Mutational analysis of an antibody Fv against a Microbacterium protein

A phenylalanine on a helix of the target sits where the two antibody chains meet, with side chains from both VH and VL gathered around its ring. The target is a protein-tyrosine-phosphatase-like N-terminal domain-containing protein from Microbacterium, and the sequence used may represent a single domain. All structures and changes in binding described here come from computation, and none has been measured.

Target sequence: MPHRTPEETVSIEEIAERLRPRFPEVPEETVRSVVEDSFDELHDAHVRDFVAVLVEKQAKKRLKAL

Starting Fv: VH: QVQLVQSGAEVKKPGSSVKVSCKASGYTSSKYFIHWVRQAPGQGLEWMGIIYVKLGLDYYNQRFKGRVTITADESTSTAYMELSSLRSEDTAVYYCARDDDSGVPLAYWGQGTLVTVSS VL: DIVMTQTPLSLSVTPGQPASISCRSSQSLLNSDGENNLHWYLQKPGQSPQLLIYKVSNRASGVPDRFSGSGSGTDFTLKISRVEAEDVGVYYCMQRYKAPITFGQGTKLEIK

Folding the sequences together gives this model.
């Protein structure tokens, strides 16, 4: 598995915090796990420069489908 | 190798829409990004947006104020860019471009599609 | 938006002489991995842009070794050690550190 940079780790935390109040019925650890999985999915595409905006979009989509 | 072939030139009236296609060949995976970049006559390059083909995740330059829609058809390896509410300022060559498999940015470019907006 | 500023905007060079193009970004392009997300493209007359150099100093496949790039943070330079007729066109720097992707204004290189 690729290692995450400190910037990427901070981005995951920030995204999870933004999404948590939109999905109050979803446990906090589940929100974070979905964000992490969404990040890992895009990280495999060898693109790091748009991760935050695309990760948040993908994670929101997944949380809505729960 | 990887080739990007775009649809042909178009002449459009102000207020209409245009949809440009970009067919990728020489590649079988859907795990790649397609960018759209335009160039007005005698001007520089302007990035319009991006799509991650596998997930259909799109993102746009806010300068277009929601006039751009980028889509992809994974089964035909074809990406599309649609620009609506056309103005004369939208006259440009529209390029699609793709990162390589190692993430090298905009490594492959289509031949460009001239869109002319005139009354 | 990260603004990319190129100098000069136009350059006329005698064949065989060196050329240098500067690119300055309005904010640092250096990421936490120590890589600068600054890239160079050449658009020859009548052609699509083509990748020349990525991540400051890595030449794309097929690019002659007379092309080199350097710099870090906000200040970057493209150098051509000996300009040839085939080098004519417009050179663009581009950043891919933050959306939206932005290009410099371009530097037109001509043979004198």

Residues are numbered sequentially along each chain. In the starting model, that phenylalanine, target F50, is surrounded by VH W47 and I50 and by VL R96, A99 and I101. CDR-H2 lies across neighbouring helical residues, while CDR-L1 reaches target T5 and E7. Salt bridges join VH D58 to target K57, VL R96 to target D49, and VL D33 to target R48. Each mutant is compared with the parent sequence, meaning the best design up to that point.

The first mutant combines VH D99W, VL S32Y and VL I101F. VH D99 has no stable target contact, VL S32 hydrogen-bonds to target T5 and rests against E7, and VL I101 touches target F50. Introducing these mutations is predicted to lower binding. No reliable bound structure emerges, so crowding by the larger aromatic side chains is only a possibility, and no single mutation can be blamed.

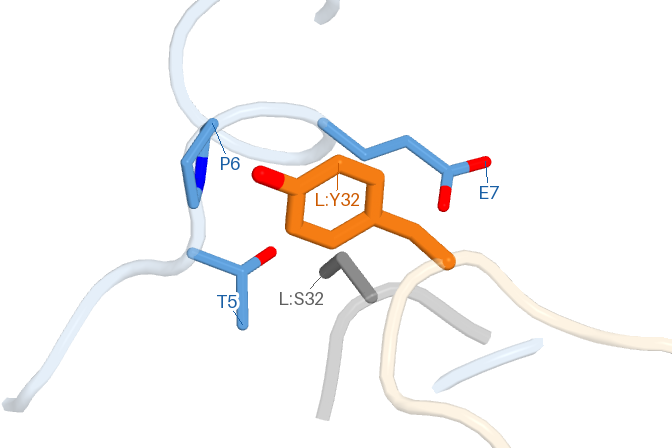
VL S32Y beside target T5, P6 and E7, with the old side chain in gray, the new one in orange and target residues in blue. Only one of the repeated predictions is pictured each time, with dashes for its possible hydrogen bonds; only those that persist from model to model count as bonds in the text.

VH D58S, VH S102Q and VL I101L alter, respectively, the salt-bridge partner of target K57, a serine that grazes target H46, and a neighbour of target F50. The predicted outcome is a loss of binding. The mutant cannot be placed on the target with confidence. Removing the charge opposite the lysine is one plausible cause, although the other mutations may contribute.

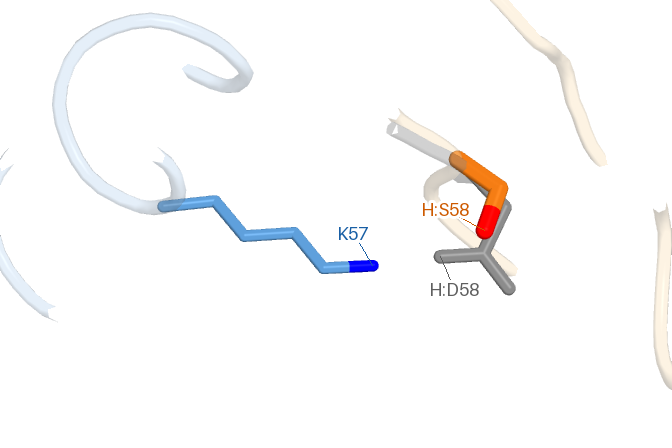
VH D58S beside target K57.

VL N31I replaces a CDR-L1 asparagine that makes only marginal contact with target E7. The mutation weakens predicted binding and leaves the bound geometry uncertain. A branched hydrocarbon may be a poor substitute for a polar group next to a glutamate.

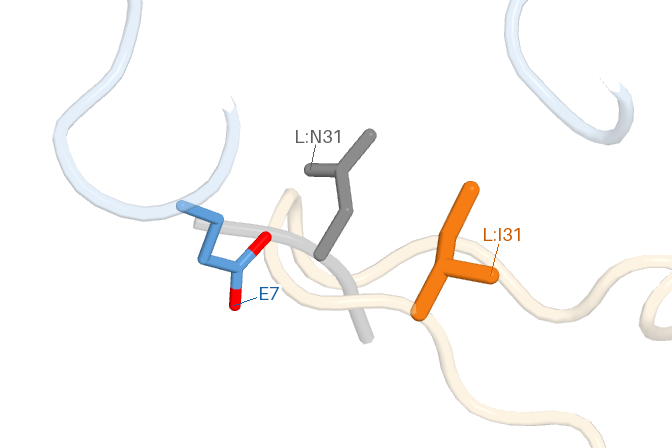
VL N31I near target E7.

VH D99P changes, by itself, the CDR-H3 aspartate that lacks a persistent target contact. Against the target, this form is computed to perform worse than the parent sequence. There is no dependable model of the complex, and direct contacts do not explain the result. The aspartate may help shape the loop, which proline could distort by restricting the backbone.

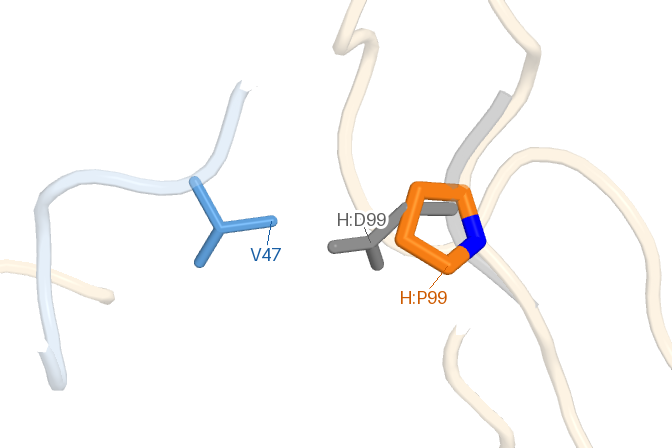
VH D99P near target V47, with the mutant superimposed on the parent's pose.

VH I50Y puts an aromatic ring in place of an isoleucine that lies against target F50. Upon this mutation, the complex is expected to form less readily. The new contacts cannot be assigned, but the space beside the target's ring may be too tight for tyrosine.

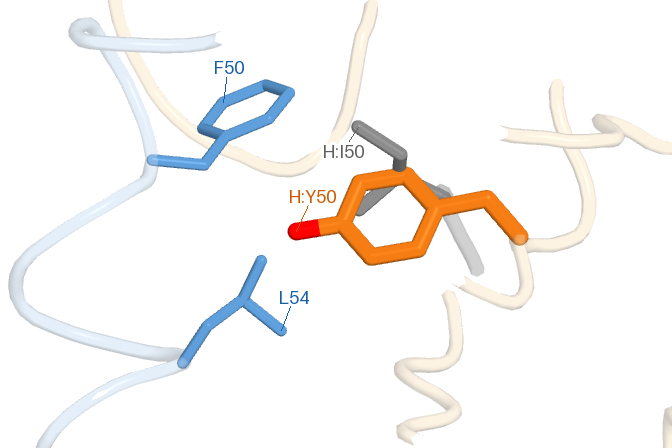
VH I50Y with target F50 and L54.

The next mutant carries VH F33Y, Y59R and S102T. In the parent, VH F33 contacts target V47 and L54, VH Y59 contacts target V53, and VH S102 brushes target H46. Introducing the set is predicted to leave binding intact, and it is not carried forward. VH Y33 now meets target A45 and V47, while the arginine and threonine keep their predecessors' contacts. VH Y52 gains a hydrogen bond to target E41, and VH L55 reaches target Q58. The substitutions appear to preserve packing without a net benefit.

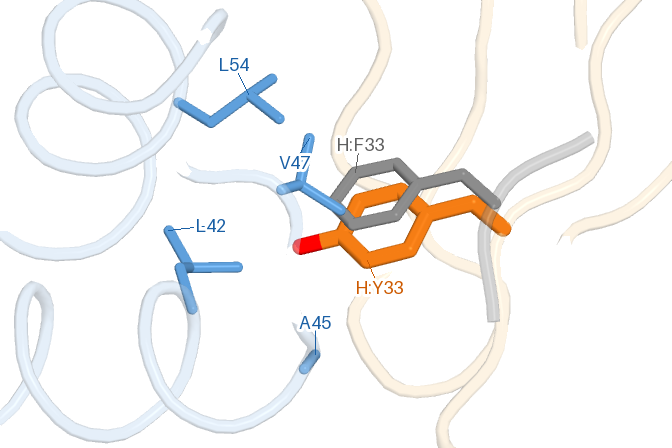
VH F33Y among target L42, A45, V47 and L54.

VH L55H, VH S102L and VL S32W affect a leucine resting on target E41, the serine near target H46, and the serine that engages target T5 and E7. The computed outcome is a loss of binding, with no well-defined bound arrangement. This is the second unfavourable combination with a large ring at VL 32, which suggests a preference for a small residue there without establishing it.

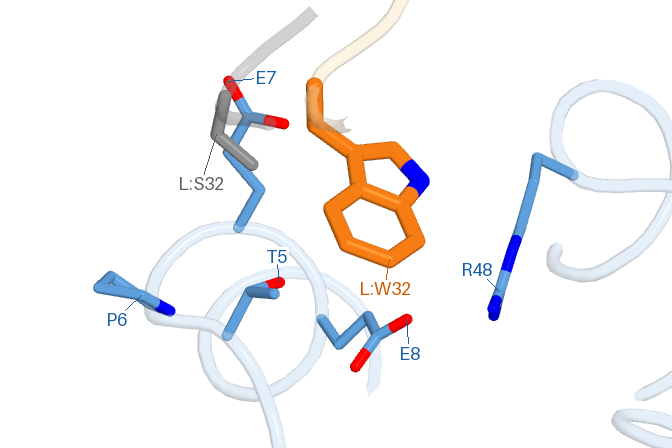
VL S32W with target T5, P6, E7, E8 and R48.

VH L106F enlarges a CDR-H3 residue that has no consistent contact with the target. The mutation has no real effect on predicted binding and is not retained. The phenylalanine also stays clear of the target, which probably explains why the exchange matters little.

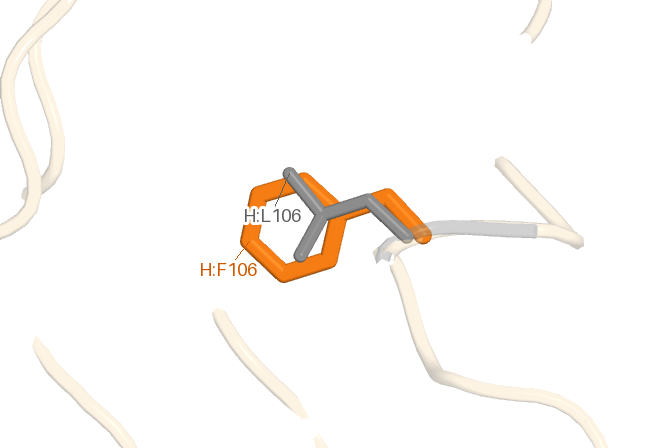
VH L106F, with no target residue close enough to be drawn.

VH F33A, VH L55N and VL N31R remove the ring that meets target V47 and L54, make the neighbour of target E41 polar, and add a positive charge near target E7. This form is predicted to perform worse than the parent sequence. Its position on the target is unresolved. Reduced hydrophobic surface on VH could be responsible, but the combination does not separate the effects.

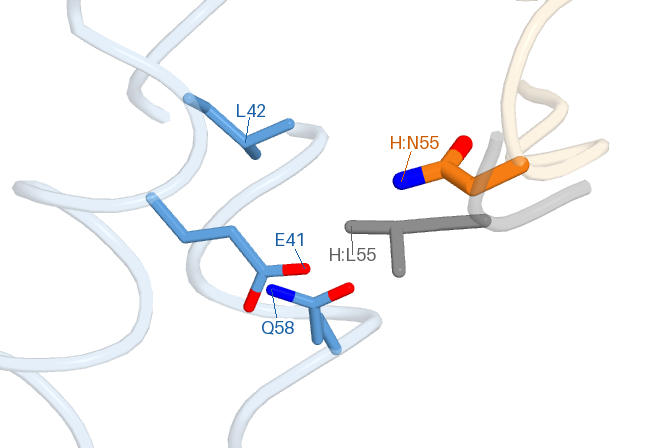
VH L55N with target E41, L42 and Q58.

VH F33A is then made alone, again taking away the ring beside target V47 and L54. Upon this mutation, the complex is predicted to form about as readily, and the parent sequence is kept. The alanine makes no lasting contact, and the Fv shifts. VH Y52 leaves target L42 and A45 and VL D33 loses target R48, while VH K31 meets target A45 and H46 and hydrogen-bonds to the D44 backbone. These new contacts may compensate. The preceding loss therefore seems to depend on VH L55N, VL N31R or an interplay among the mutations.

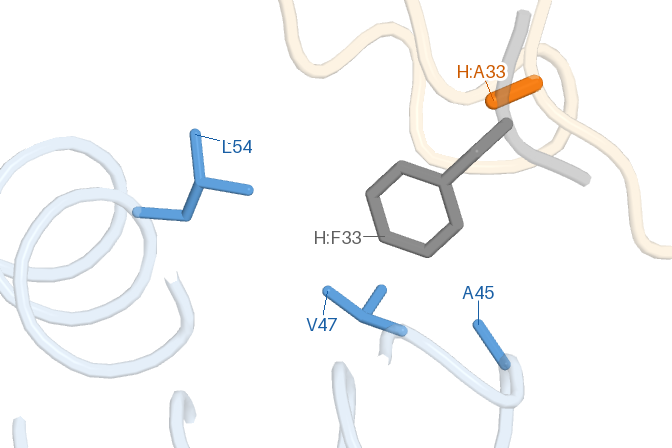
VH F33A with target A45, V47 and L54.

Another mutant joins VH F33Y, VL N31R and VL A99N. The original residues respectively contact target V47 and L54, skim target E7, and touch target F50. Introducing these mutations is expected to leave binding much as it is, and they are not adopted. VH Y33 adds target A45, VL N99 adds target V53, and VL R31 lies along target E7 and forms a salt bridge with D49. VH K31 pairs with target D44, but the bridge from VL D33 to target R48 disappears. Additional contacts evidently need not improve a design. The tolerance of VL N31R here also points tentatively to VH L55N in the earlier loss.

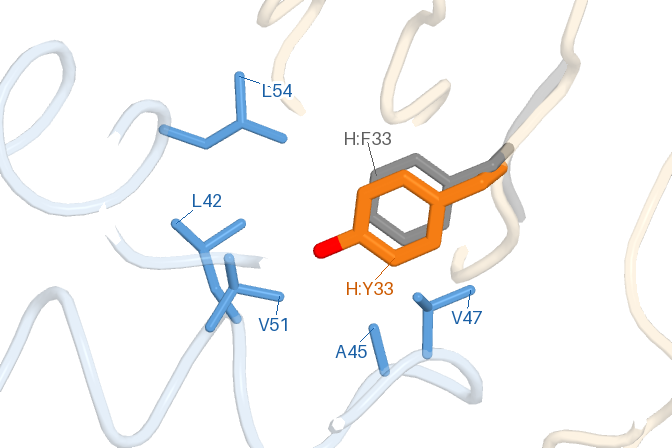
VH F33Y with target L42, A45, V47, V51 and L54.

VH D58L replaces the aspartate that holds target K57 through both a salt bridge and a backbone hydrogen bond. The predicted outcome is a loss of binding, and no trustworthy complex is obtained. Leucine has a similar shape but no charge, so the result supports a role for the ion pair, consistent with the earlier mutant containing VH D58S.

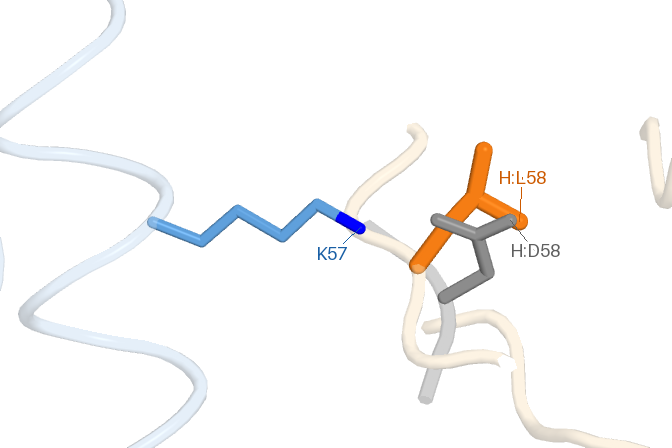
VH D58L beside target K57.

VH D58E, VH Y59P and VL R96K change the partner of target K57, the tyrosine on target V53, and the arginine that pairs with target D49 while touching F50. Together they weaken computed binding and leave the contacts undetermined. Both charges are conserved, so the reach and shape of these side chains may matter. Alternatively, proline may disturb the CDR-H2 backbone.

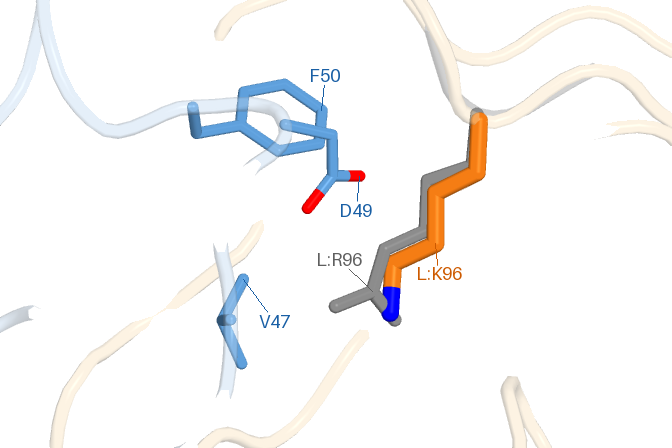
VL R96K with target V47, D49 and F50, with the mutant superimposed on the parent's pose.

VH L57W replaces a CDR-H2 leucine that lies against target L42 and Q58. Against the target, this form is predicted to perform far better than the parent sequence, and it becomes the new parent. The tryptophan keeps those contacts and extends to target S38, E41 and L54. Its broad indole ring appears to span the gap between two target helices, covering surface that leucine cannot reach. Elsewhere, VH H35 meets target F50, VH K31 touches target D44, and VH Y52 hydrogen-bonds to the same aspartate. The salt bridge between VL D33 and target R48 is lost, suggesting that it is dispensable.

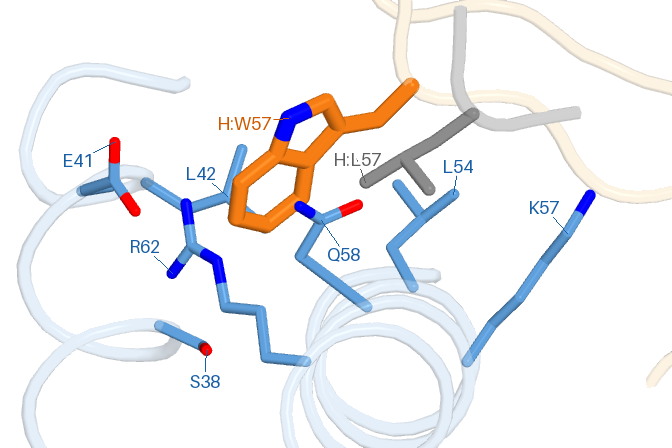
VH L57W among target S38, E41, L42, L54, K57, Q58 and R62.

On this background, VH Y52V, VH D58S and VL R96P are combined. VH Y52 contacts target L42 and A45 besides bonding to D44, VH D58 pairs with target K57, and VL R96 engages target D49 and F50. Upon these mutations, the complex is predicted to form far less readily. The valine retains only target L42. The serine hydrogen-bonds to target K57 and the proline touches target D49 and F50, but neither can form a salt bridge. A further bridge from VH K54 to target D44 and a hydrogen bond from VL N37 to target D49 also vanish. Lost charge pairing probably contributes, and new contacts with target E41 and E7 do not appear to make up for it.

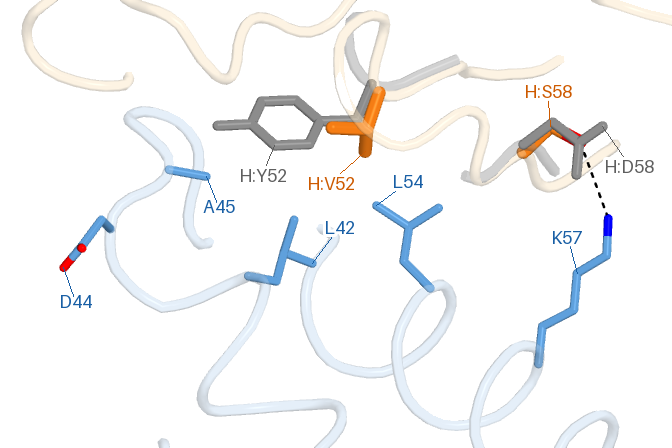
VH Y52V and VH D58S with target L42, D44, A45, L54 and K57.

VL S32Q lengthens a serine that, in the current parent, hydrogen-bonds to target E7. Introducing it is predicted to lower binding, so the serine stays. The glutamine bonds to target E7 through its backbone instead. A short hydroxyl side chain may fit this spacing better, in keeping with the combinations that contain tyrosine or tryptophan here.

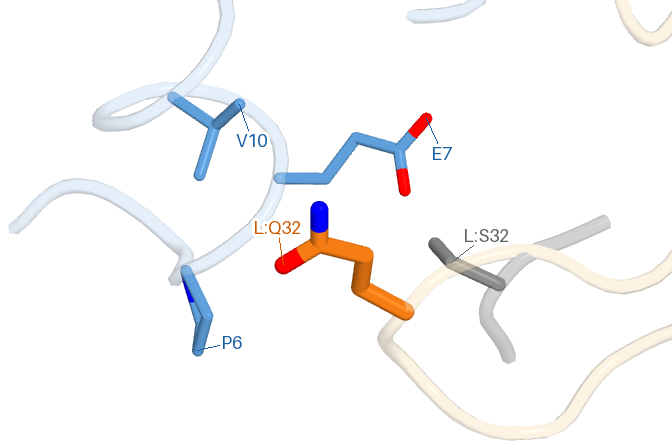
VL S32Q with target P6, E7 and V10.

VH F33Y is next combined with VH D101P and VL D33Y. In the parent, VH F33 contacts target A45, V47 and L54, VH D101 scarcely reaches target H46, and VL D33 no longer has a stable partner. The predicted outcome is a gain in binding, and all three mutations are carried forward. VH Y33 hydrogen-bonds to the backbone of target V47 while resting on V47 and L54. VL Y33 hydrogen-bonds to target T5 and lies against E7. VH P101 remains marginal, but the adjacent VH S102 gains a backbone hydrogen bond to target H46, perhaps because proline steadies the loop. The gain cannot be assigned to one mutation, and VH F33Y also appears in two neutral combinations.

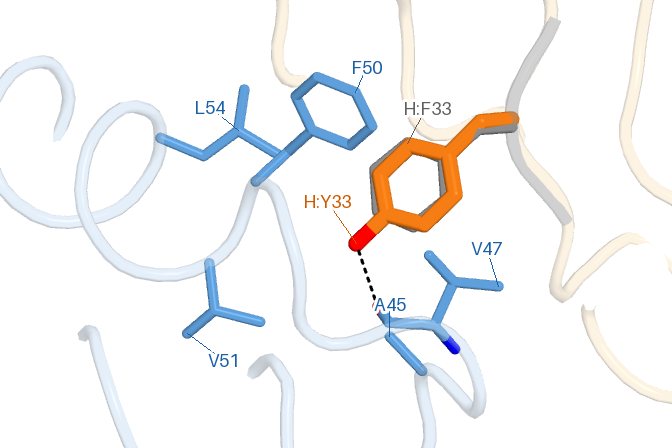
VH F33Y with target A45, V47, F50, V51 and L54.

The best design overall carries VH F33Y, VH L57W, VH D101P and VL D33Y. It is predicted to bind far better than the starting Fv, and its interface is modelled with moderate confidence.

Final Fv: VH: QVQLVQSGAEVKKPGSSVKVSCKASGYTSSKYYIHWVRQAPGQGLEWMGIIYVKLGWDYYNQRFKGRVTITADESTSTAYMELSSLRSEDTAVYYCARDDPSGVPLAYWGQGTLVTVSS VL: DIVMTQTPLSLSVTPGQPASISCRSSQSLLNSYGENNLHWYLQKPGQSPQLLIYKVSNRASGVPDRFSGSGSGTDFTLKISRVEAEDVGVYYCMQRYKAPITFGQGTKLEIK

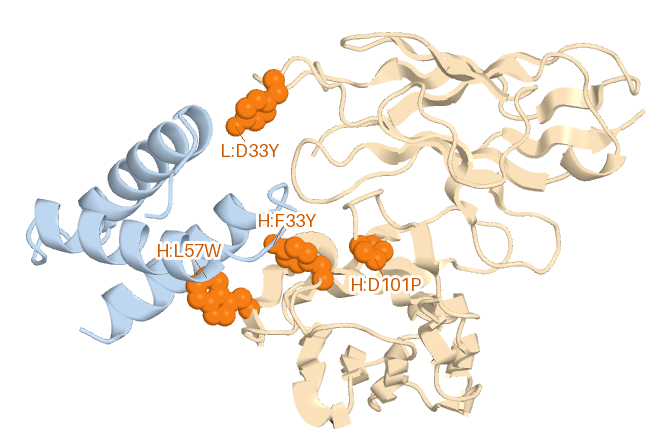
The final complex, with the target in pale blue, the Fv in pale orange and the side chains that differ from the start as orange spheres.

The predictions most clearly favour tryptophan at VH 57, covering the helical surface around target L42 and L54. They also favour keeping the close packing around target F50, including isoleucines at VH 50 and VL 101, and the complementary charges nearby: VH D58 opposite target K57, VL R96 opposite target D49, and VH K54 opposite target D44. Of these pairs, only the first is supported by a single mutation. At the edge of the site, small polar residues suit VL 31 and 32, although arginine at VL 31 is tolerated in one combination. Tyrosines at VH 33 and VL 33 with proline at VH 101 are favoured as a set, whereas alanine at VH 33 or phenylalanine at VH 106 makes little predicted difference.

The single changes that the predictions disfavour are tyrosine at VH 50, leucine at VH 58, proline at VH 99, isoleucine at VL 31 and glutamine at VL 32. Combinations suggest similar caution about polar residues at VH 55, large rings at VL 32, and replacing VH Y52 or VL R96. Overall, the models favour adding aromatic surface between the target's helices while preserving the fit around target F50 and the salt bridges that flank it.